A nanobody against an archaeal SCP2 domain protein, swap by swap

The target is an SCP2 domain-containing protein from Candidatus Thorarchaeota, and the chain used here may be only one domain of it. SCP2 domains are best known for binding lipids. The binder is a nanobody, a single antibody domain that makes contact mainly through three loops, CDR1, CDR2 and CDR3. Everything described here, structures and outcomes alike, is computed; no binding has been measured in an assay.

Target sequence: MTNDEIIAQIRELGKRFDDPKIQRRFKEFNKTLQFVFPDIDMQIYMRIGDAELLEVTEGTTDAEMTVTMDSAVFFRIMDKSESPMAAYQAGKLKTKGEVPDLLKLQKLML

Starting nanobody: QVQLVESGGGLVQAGGSLRLSCAASGSNGRIRQMGWYRQAPGKQRELVAAIHSGGGIKYADSVKGRFTLSRDNAKNTVYLQMNSLKPEDTAVYYCNVWARNDYWGQGTQVTVSS

Predicted structure:
Amino acid sequence: MTNDEIIAQIRELGKRFDDPKIQRRFKEFNKTLQFVFPDIDMQIYMRIGDAELLEVTEGTTDAEMTVTMDSAVFFRIMDKSESPMAAYQAGKLKTKGEVPDLLKLQKLML
Amino acid sequence: QVQLVESGGGLVQAGGSLRLSCAASGSNGRIRQMGWYRQAPGKQRELVAAIHSGGGIKYADSVKGRFTLSRDNAKNTVYLQMNSLKPEDTAVYYCNVWARNDYWGQGTQVTVSS
Repeated sequence: MTNDEIIAQIRELGKRFDDPKIQRRFKEFNKTLQFVFPDIDMQIYMRIGDAELLEVTEGTTDAEMTVTMDSAVFFRIMDKSESPMAAYQAGKLKTKGEVPDLLKLQKLML
Repeated sequence: QVQLVESGGGLVQAGGSLRLSCAASGSNGRIRQMGWYRQAPGKQRELVAAIHSGGGIKYADSVKGRFTLSRDNAKNTVYLQMNSLKPEDTAVYYCNVWARNDYWGQGTQVTVSS
């Protein structure tokens, strides 16, 4: 898996904000997120503001939320062959951050 | 639909300079980020420099202090000034524009000889 494929998938995920239901859920949601992919030594910083994906940048930056998973898990979540909750329960996906924020983030990925 | 015009690549001796240009045209959509990636033979494509709509700029560690990204908002154009070039900067350089969709240029070869 290339790093640019992961960035492309995250940018595509940002199109979920075109959905009025997603827009309503993320109204006034202003948070930072880091994805960490240990298997390929990759970190991606993201900023979400007012129902929009504002920034996607490779690199390590302090963020309010962290989601850690291998890259293969990420791609299965994006292609919907594995749910974020199932991956979390199986120990394939780990999180750090406030629970309400993480639950809202899960809604973006469904 | 966004169309990208890249220019400025070429062959240069180590220690030299090049200036890359990428102009985005077509779509009226909001541009969220513009920048440059590069891909050397046998390596993955990597970020070189990017500027987001708020004006913040991110550089790869390997180019900090040598490369400068700038943007002309009126022309939706980004420039990459590449100074103190090294042979390891040799790569195909790709313009990337992220708006609603993600657009890539066809790439321009930069070759830095000893």

Residues are numbered sequentially along each chain as shown, not by an antibody scheme. The target site combines one face of a helix near the start of the chain, including Asp4, Arg11, Glu12, Lys15 and Asp18, with strand residues Tyr45, Arg47 and Glu52 to Glu58. It is a patchwork of opposite charges around a small greasy patch at Leu53, Leu54 and Val56. In the starting model, the nanobody's Trp98 in CDR3 covers Arg11, Leu53, Glu55 and Val56. Around it, Arg30 and Arg32 in CDR1 pair with target Glu52, Arg100 with Asp18, and Asp102 with Arg11. This design is the first reference, and each step changes the reference as it then stands.

The first step combines K58D in CDR2 with D102Y in CDR3. Predicted affinity is lower, and the reference stays. Before the swaps, Lys58 lies against target Thr57, while Asp102 contacts Arg11 and forms a salt bridge with it. The variant has no dependable modelled pose, so its new contacts cannot be read. One likely factor is that tyrosine has no negative charge to offer Arg11, but the two swaps are not separated.

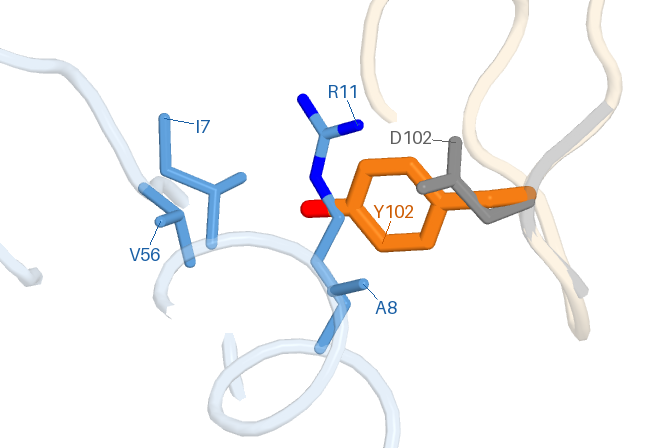
Close-up of D102Y laid onto the earlier design's pose, with the old side chain in gray, the new one in orange and target residues Ile7, Ala8, Arg11 and Val56 in blue. Throughout, dashed lines are the polar contacts of just the one model drawn; the discussion ignores those that don't recur across predictions.

Next comes R32I alone, in CDR1. This swap is predicted to diminish binding, so it is not kept. Arg32 forms a salt bridge with target Glu52 and its side chain hydrogen-bonds to the backbone of Leu53. Isoleucine is greasy and uncharged and can do neither, which probably explains the loss, although the model does not place this variant reliably.

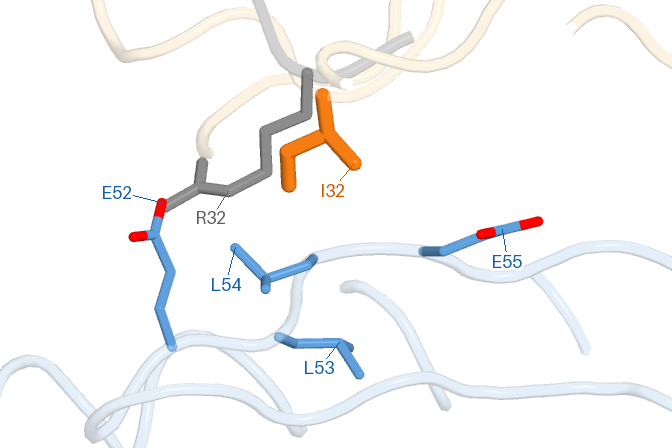
Close-up of R32I laid onto the earlier design's pose, with target residues Glu52, Leu53, Leu54 and Glu55.

The third step changes CDR2 in three places: H52A, G54D and G56R. Together they are predicted to boost binding by a large margin, and all three carry forward. His52 had only marginal contact with Arg47 and Glu55, and the two glycines had no steady contact at all. Now Ala52 rests against Glu55, Asp54 pairs with Arg47, and Arg56 pairs with Glu55. Gln33 in CDR1 also gains contact with Glu55 and a hydrogen bond to the backbone of Val56, while Gln44 loses one to the backbone of Met1. The new opposite-charge pairs plausibly help, despite each charged residue also sitting near a like charge, but the step does not show how much each swap contributes.

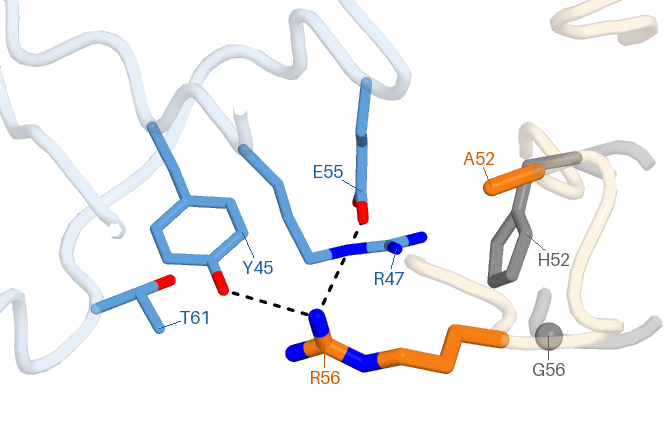
Close-up of G56R and H52A, with target residues Tyr45, Arg47, Glu55 and Thr61.

On this new reference, D54G and W98F are tried together. Predicted affinity is much lower, and neither is kept. Asp54 had been paired with Arg47, and Trp98 had been covering Arg11, Leu53, Glu55 and Val56. Glycine has no side chain to form that pair, and phenylalanine is a smaller aromatic than tryptophan, so either change could hurt. No trustworthy pose is available to tell them apart.

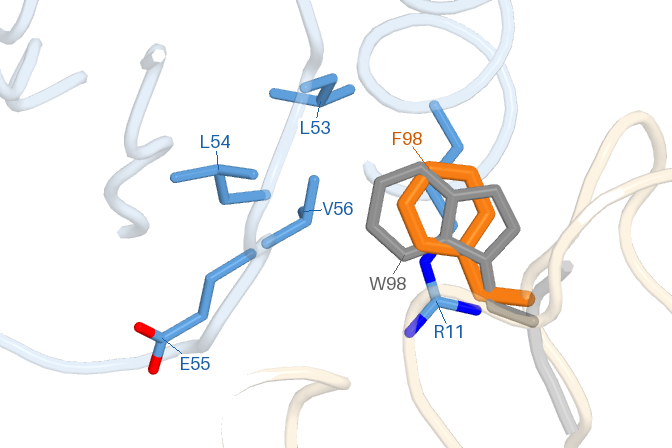
Close-up of W98F, with target residues Arg11, Leu53, Leu54, Glu55 and Val56.

Q33H, a single swap in CDR1, is expected to reduce affinity sharply, and the reference is unchanged. Gln33 touches Glu55 and hydrogen-bonds to Thr57 and to the backbone of Val56. Histidine is also polar, but its ring has a different shape from glutamine's flexible amide and may not reproduce that set of contacts. The variant's own pose is too uncertain to check this.

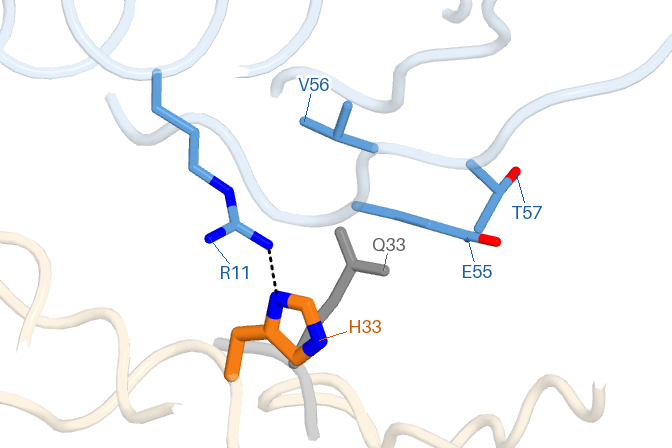
Close-up of Q33H, with target residues Arg11, Glu55, Val56 and Thr57.

The following step pairs R30K in CDR1 with N101D in CDR3. Predicted affinity is higher, and both swaps join the reference. Arg30 had a salt bridge with Glu52, whereas Lys30 makes only slight contact there. At position 101, a hydrogen bond from asparagine to Lys15 becomes a salt bridge from aspartate, although Glu12 is a like charge nearby. The gain at Lys15 may outweigh what is lost at Glu52, but the swaps were not tested apart.

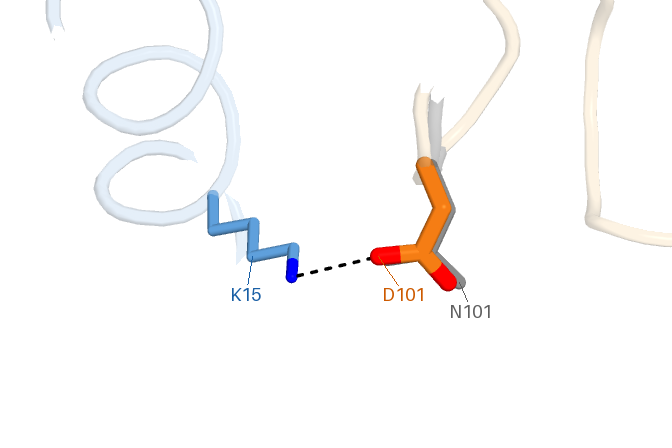
Close-up of N101D, with target residue Lys15.

K58N returns to CDR2 as a single swap. It is predicted to boost binding and is carried forward. Lys58 lay against Thr57 and Gly59 and hydrogen-bonded to Thr61. Asn58 keeps the contact with Thr57 but hydrogen-bonds to Tyr45 and Glu55 instead. A short, uncharged amide seems to suit this polar spot better than a long charged chain.

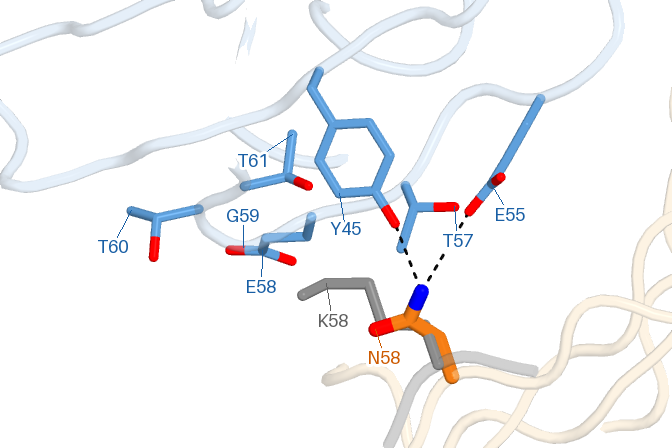
Close-up of K58N, with target residues Tyr45, Glu55, Thr57, Glu58, Gly59, Thr60 and Thr61.

R32K and R56A are then made together. The pair is expected to reduce affinity greatly, and the reference holds. Arg32 now reaches the backbones of both Gly14 and Leu53 as well as pairing with Glu52. Lys32 keeps the Glu52 and Leu53 contacts but loses Gly14. Ala56 has no steady contact, so the salt bridge from Arg56 to Glu55 is gone, and Asn58 loses its hydrogen bonds to Tyr45 and Glu55. The missing charge at position 56 is a reasonable suspect, but the effects remain mixed.

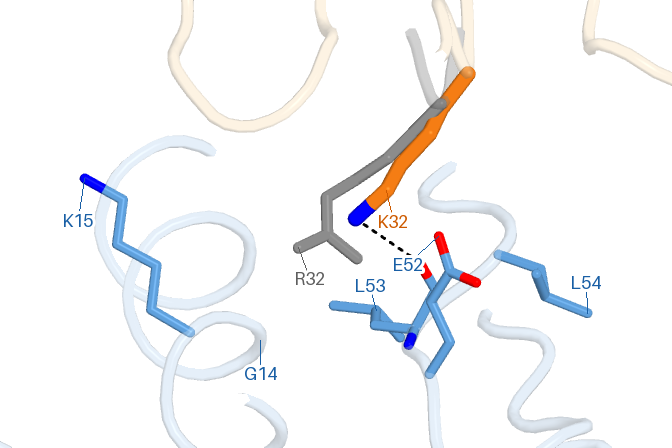
Close-up of R32K, with target residues Gly14, Lys15, Glu52, Leu53 and Leu54.

Three CDR2 swaps follow: A52F, R56V and N58R. Predicted affinity is lower, and none is kept. Phe52 lies against Glu55, where Ala52 had only grazed Arg47 and Leu54. Val56 touches Arg47 but no longer pairs with Glu55. Arg58 takes over a salt bridge with Glu55, yet it sits near the like charge of Arg47, and Asn58's hydrogen bonds are lost. Moving the positive charge from position 56 to 58 apparently does not compensate, though three changes at once blur the cause.

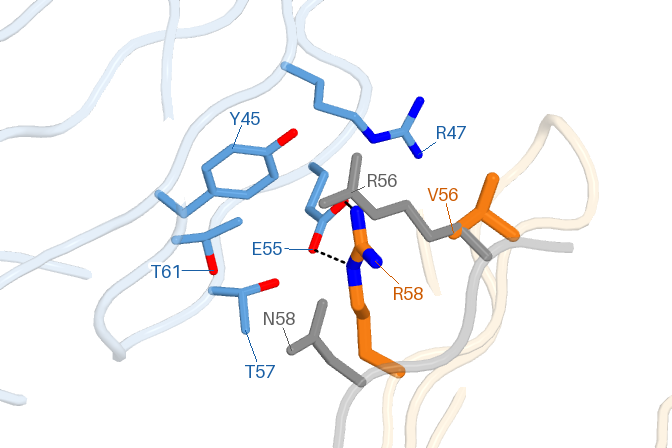
Close-up of N58R and R56V, with target residues Tyr45, Arg47, Glu55, Thr57 and Thr61.

D102S tests one CDR3 position by itself. The swap is predicted to diminish binding, and aspartate stays. Asp102 has both close contact and a salt bridge with Arg11; Ser102 retains only a hydrogen bond to it. The loss of negative charge opposite arginine is the simplest explanation.

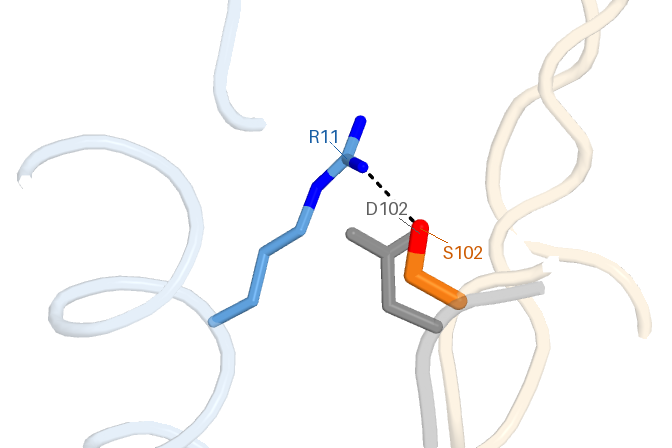
Close-up of D102S, with target residue Arg11.

W98Y and R100E, both in CDR3, are combined next. Predicted affinity falls steeply, and the reference stands. Tyr98 still covers Arg11 and Leu53 but no longer Glu55 or Val56. Glu100 barely meets Lys15 and gives up the salt bridge that Arg100 makes with Asp18. New contacts from Tyr37 and Arg45 to Glu58 do not make up for this in the prediction. The smaller aromatic and the reversed charge may both contribute.

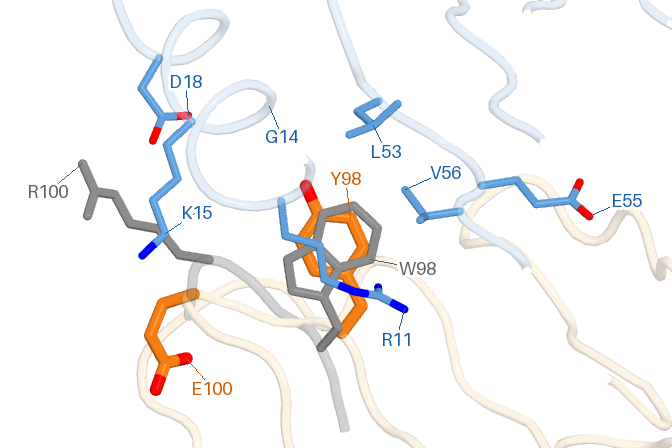
Close-up of W98Y and R100E, with target residues Arg11, Gly14, Lys15, Asp18, Leu53, Glu55 and Val56.

With A52D in CDR2 and N96S in CDR3, the outcome is again a much lower predicted affinity, so both are dropped. Ala52 makes only light contact with Arg47 and Leu54, while Asn96 hydrogen-bonds to Arg11. Aspartate at position 52 might be repelled by nearby Glu55, but without a dependable pose neither swap can be singled out.

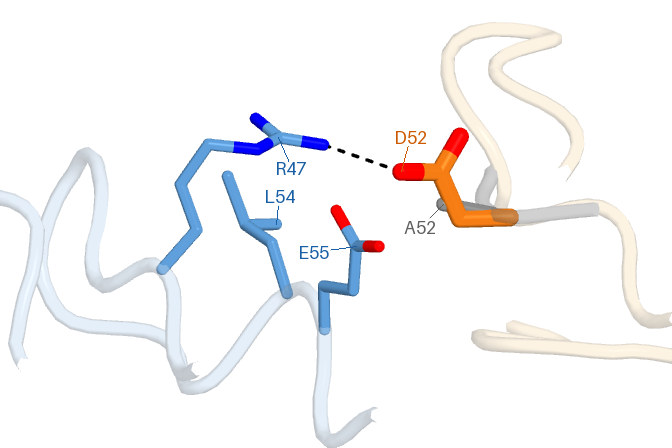
Close-up of A52D, with target residues Arg47, Leu54 and Glu55.

R56H, D101G and D102T come as a trio. Together they are predicted to diminish binding severely, and the reference remains. His56 exchanges the salt bridge with Glu55 for a hydrogen bond, Gly101 drops the pairing with Lys15, and Thr102 keeps only a hydrogen bond to Arg11. The whole pose also shifts, and Arg32 loses its contacts with Gly14 and Leu53. Weaker charge pairing at all three positions fits the result, without ranking them.

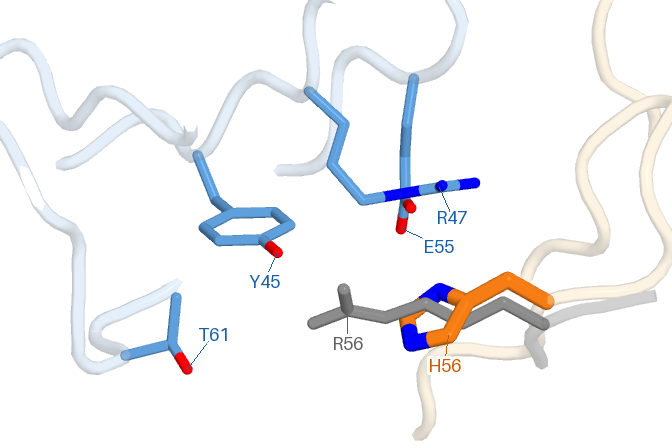
Close-up of R56H, with target residues Tyr45, Arg47, Glu55 and Thr61.

R32K is tried again, now with A52F. Predicted affinity is far lower, and neither swap is retained. Lys32 still touches Glu52 and hydrogen-bonds to the backbone of Leu53, but the salt bridge and the Gly14 contacts are absent. Phe52 gains contact with Glu55 and Thr57, while Gln33 loses its contacts with those same two residues. The larger ring may crowd its neighbour, so added contact at position 52 need not be a net gain.

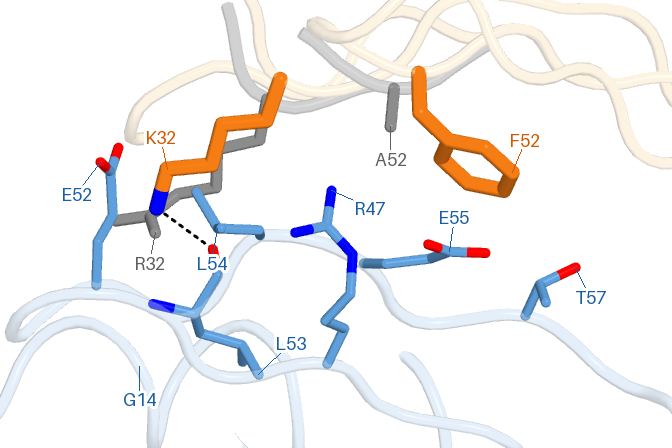
Close-up of R32K and A52F, with target residues Gly14, Arg47, Glu52, Leu53, Leu54, Glu55 and Thr57.

R56V is now examined alone. It is expected to reduce affinity, and arginine is kept. Val56 rests on Arg47 but cannot form the salt bridge that Arg56 makes with Glu55. New hydrogen bonds appear elsewhere, including one from Gln33 to Arg11, while others disappear. Losing the charge pair is the likeliest reason, and here no second swap confuses the picture.

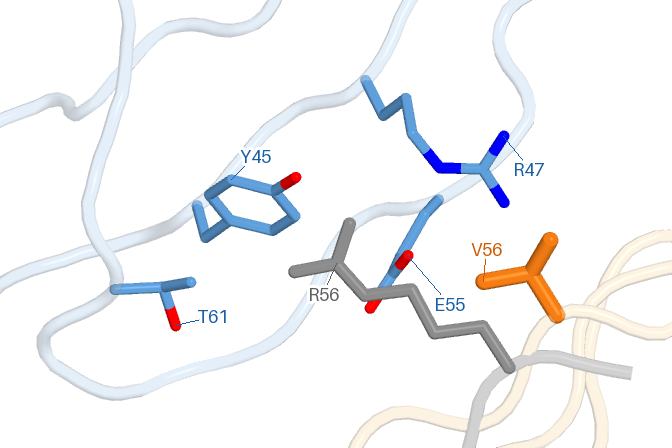
Close-up of R56V, with target residues Tyr45, Arg47, Glu55 and Thr61.

R32N and D101Y are made together, in CDR1 and CDR3. The predicted loss is large, and the reference is unchanged. Asn32 only brushes Leu53 and Leu54, having lost the pairing with Glu52 and the hydrogen bonds to Gly14 and Leu53. Tyr101 lies against Lys15 but has no negative charge to pair with it. Both changes remove a salt bridge, so the blame cannot be divided.

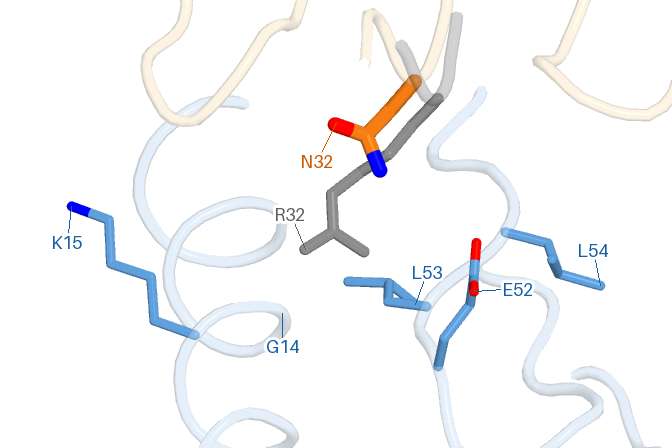
Close-up of R32N, with target residues Gly14, Lys15, Glu52, Leu53 and Leu54.

The overall best is therefore the design reached with K58N. It carries R30K, H52A, G54D, G56R, K58N and N101D, and its predicted affinity is far higher than that of the starting nanobody.

Best design: QVQLVESGGGLVQAGGSLRLSCAASGSNGKIRQMGWYRQAPGKQRELVAAIASDGRINYADSVKGRFTLSRDNAKNTVYLQMNSLKPEDTAVYYCNVWARDDYWGQGTQVTVSS

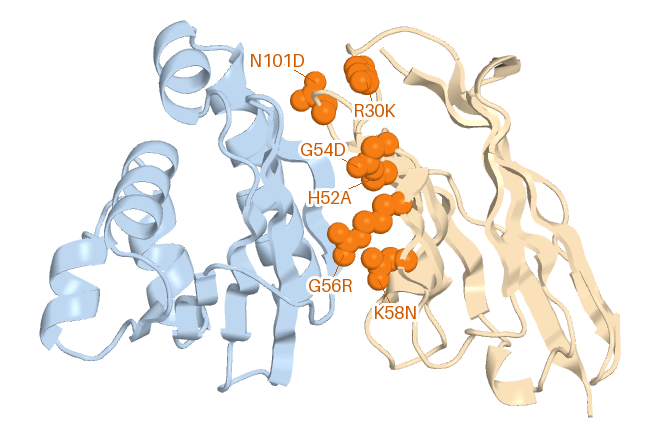
The whole complex, with the target in pale blue, the binder in pale orange and the side chains that differ from the start as orange spheres.

The predictions favor a binder that answers this target's charges one by one around an aromatic centre. In CDR1, position 32 wants arginine, facing Glu52 and the backbones of Gly14 and Leu53: isoleucine alone lowers predicted affinity, and lysine and asparagine appear only in losing combinations. Position 33 favors glutamine over histidine. In CDR2, position 56 wants a positive charge for Glu55, as valine alone shows, and position 58 favors asparagine over lysine. Aspartate at position 54, facing Arg47, and a small residue at position 52 look favorable, but neither has been isolated. In CDR3, position 102 wants aspartate for Arg11, since serine alone is predicted to be worse. Tryptophan at 98, arginine at 100 and aspartate at 101 are supported by their contacts and by losses in combined steps, so those lessons are less certain. What to avoid is removing or reversing a charge that already has an opposite partner, or assuming that a bulkier side chain or a new contact elsewhere will repay the loss.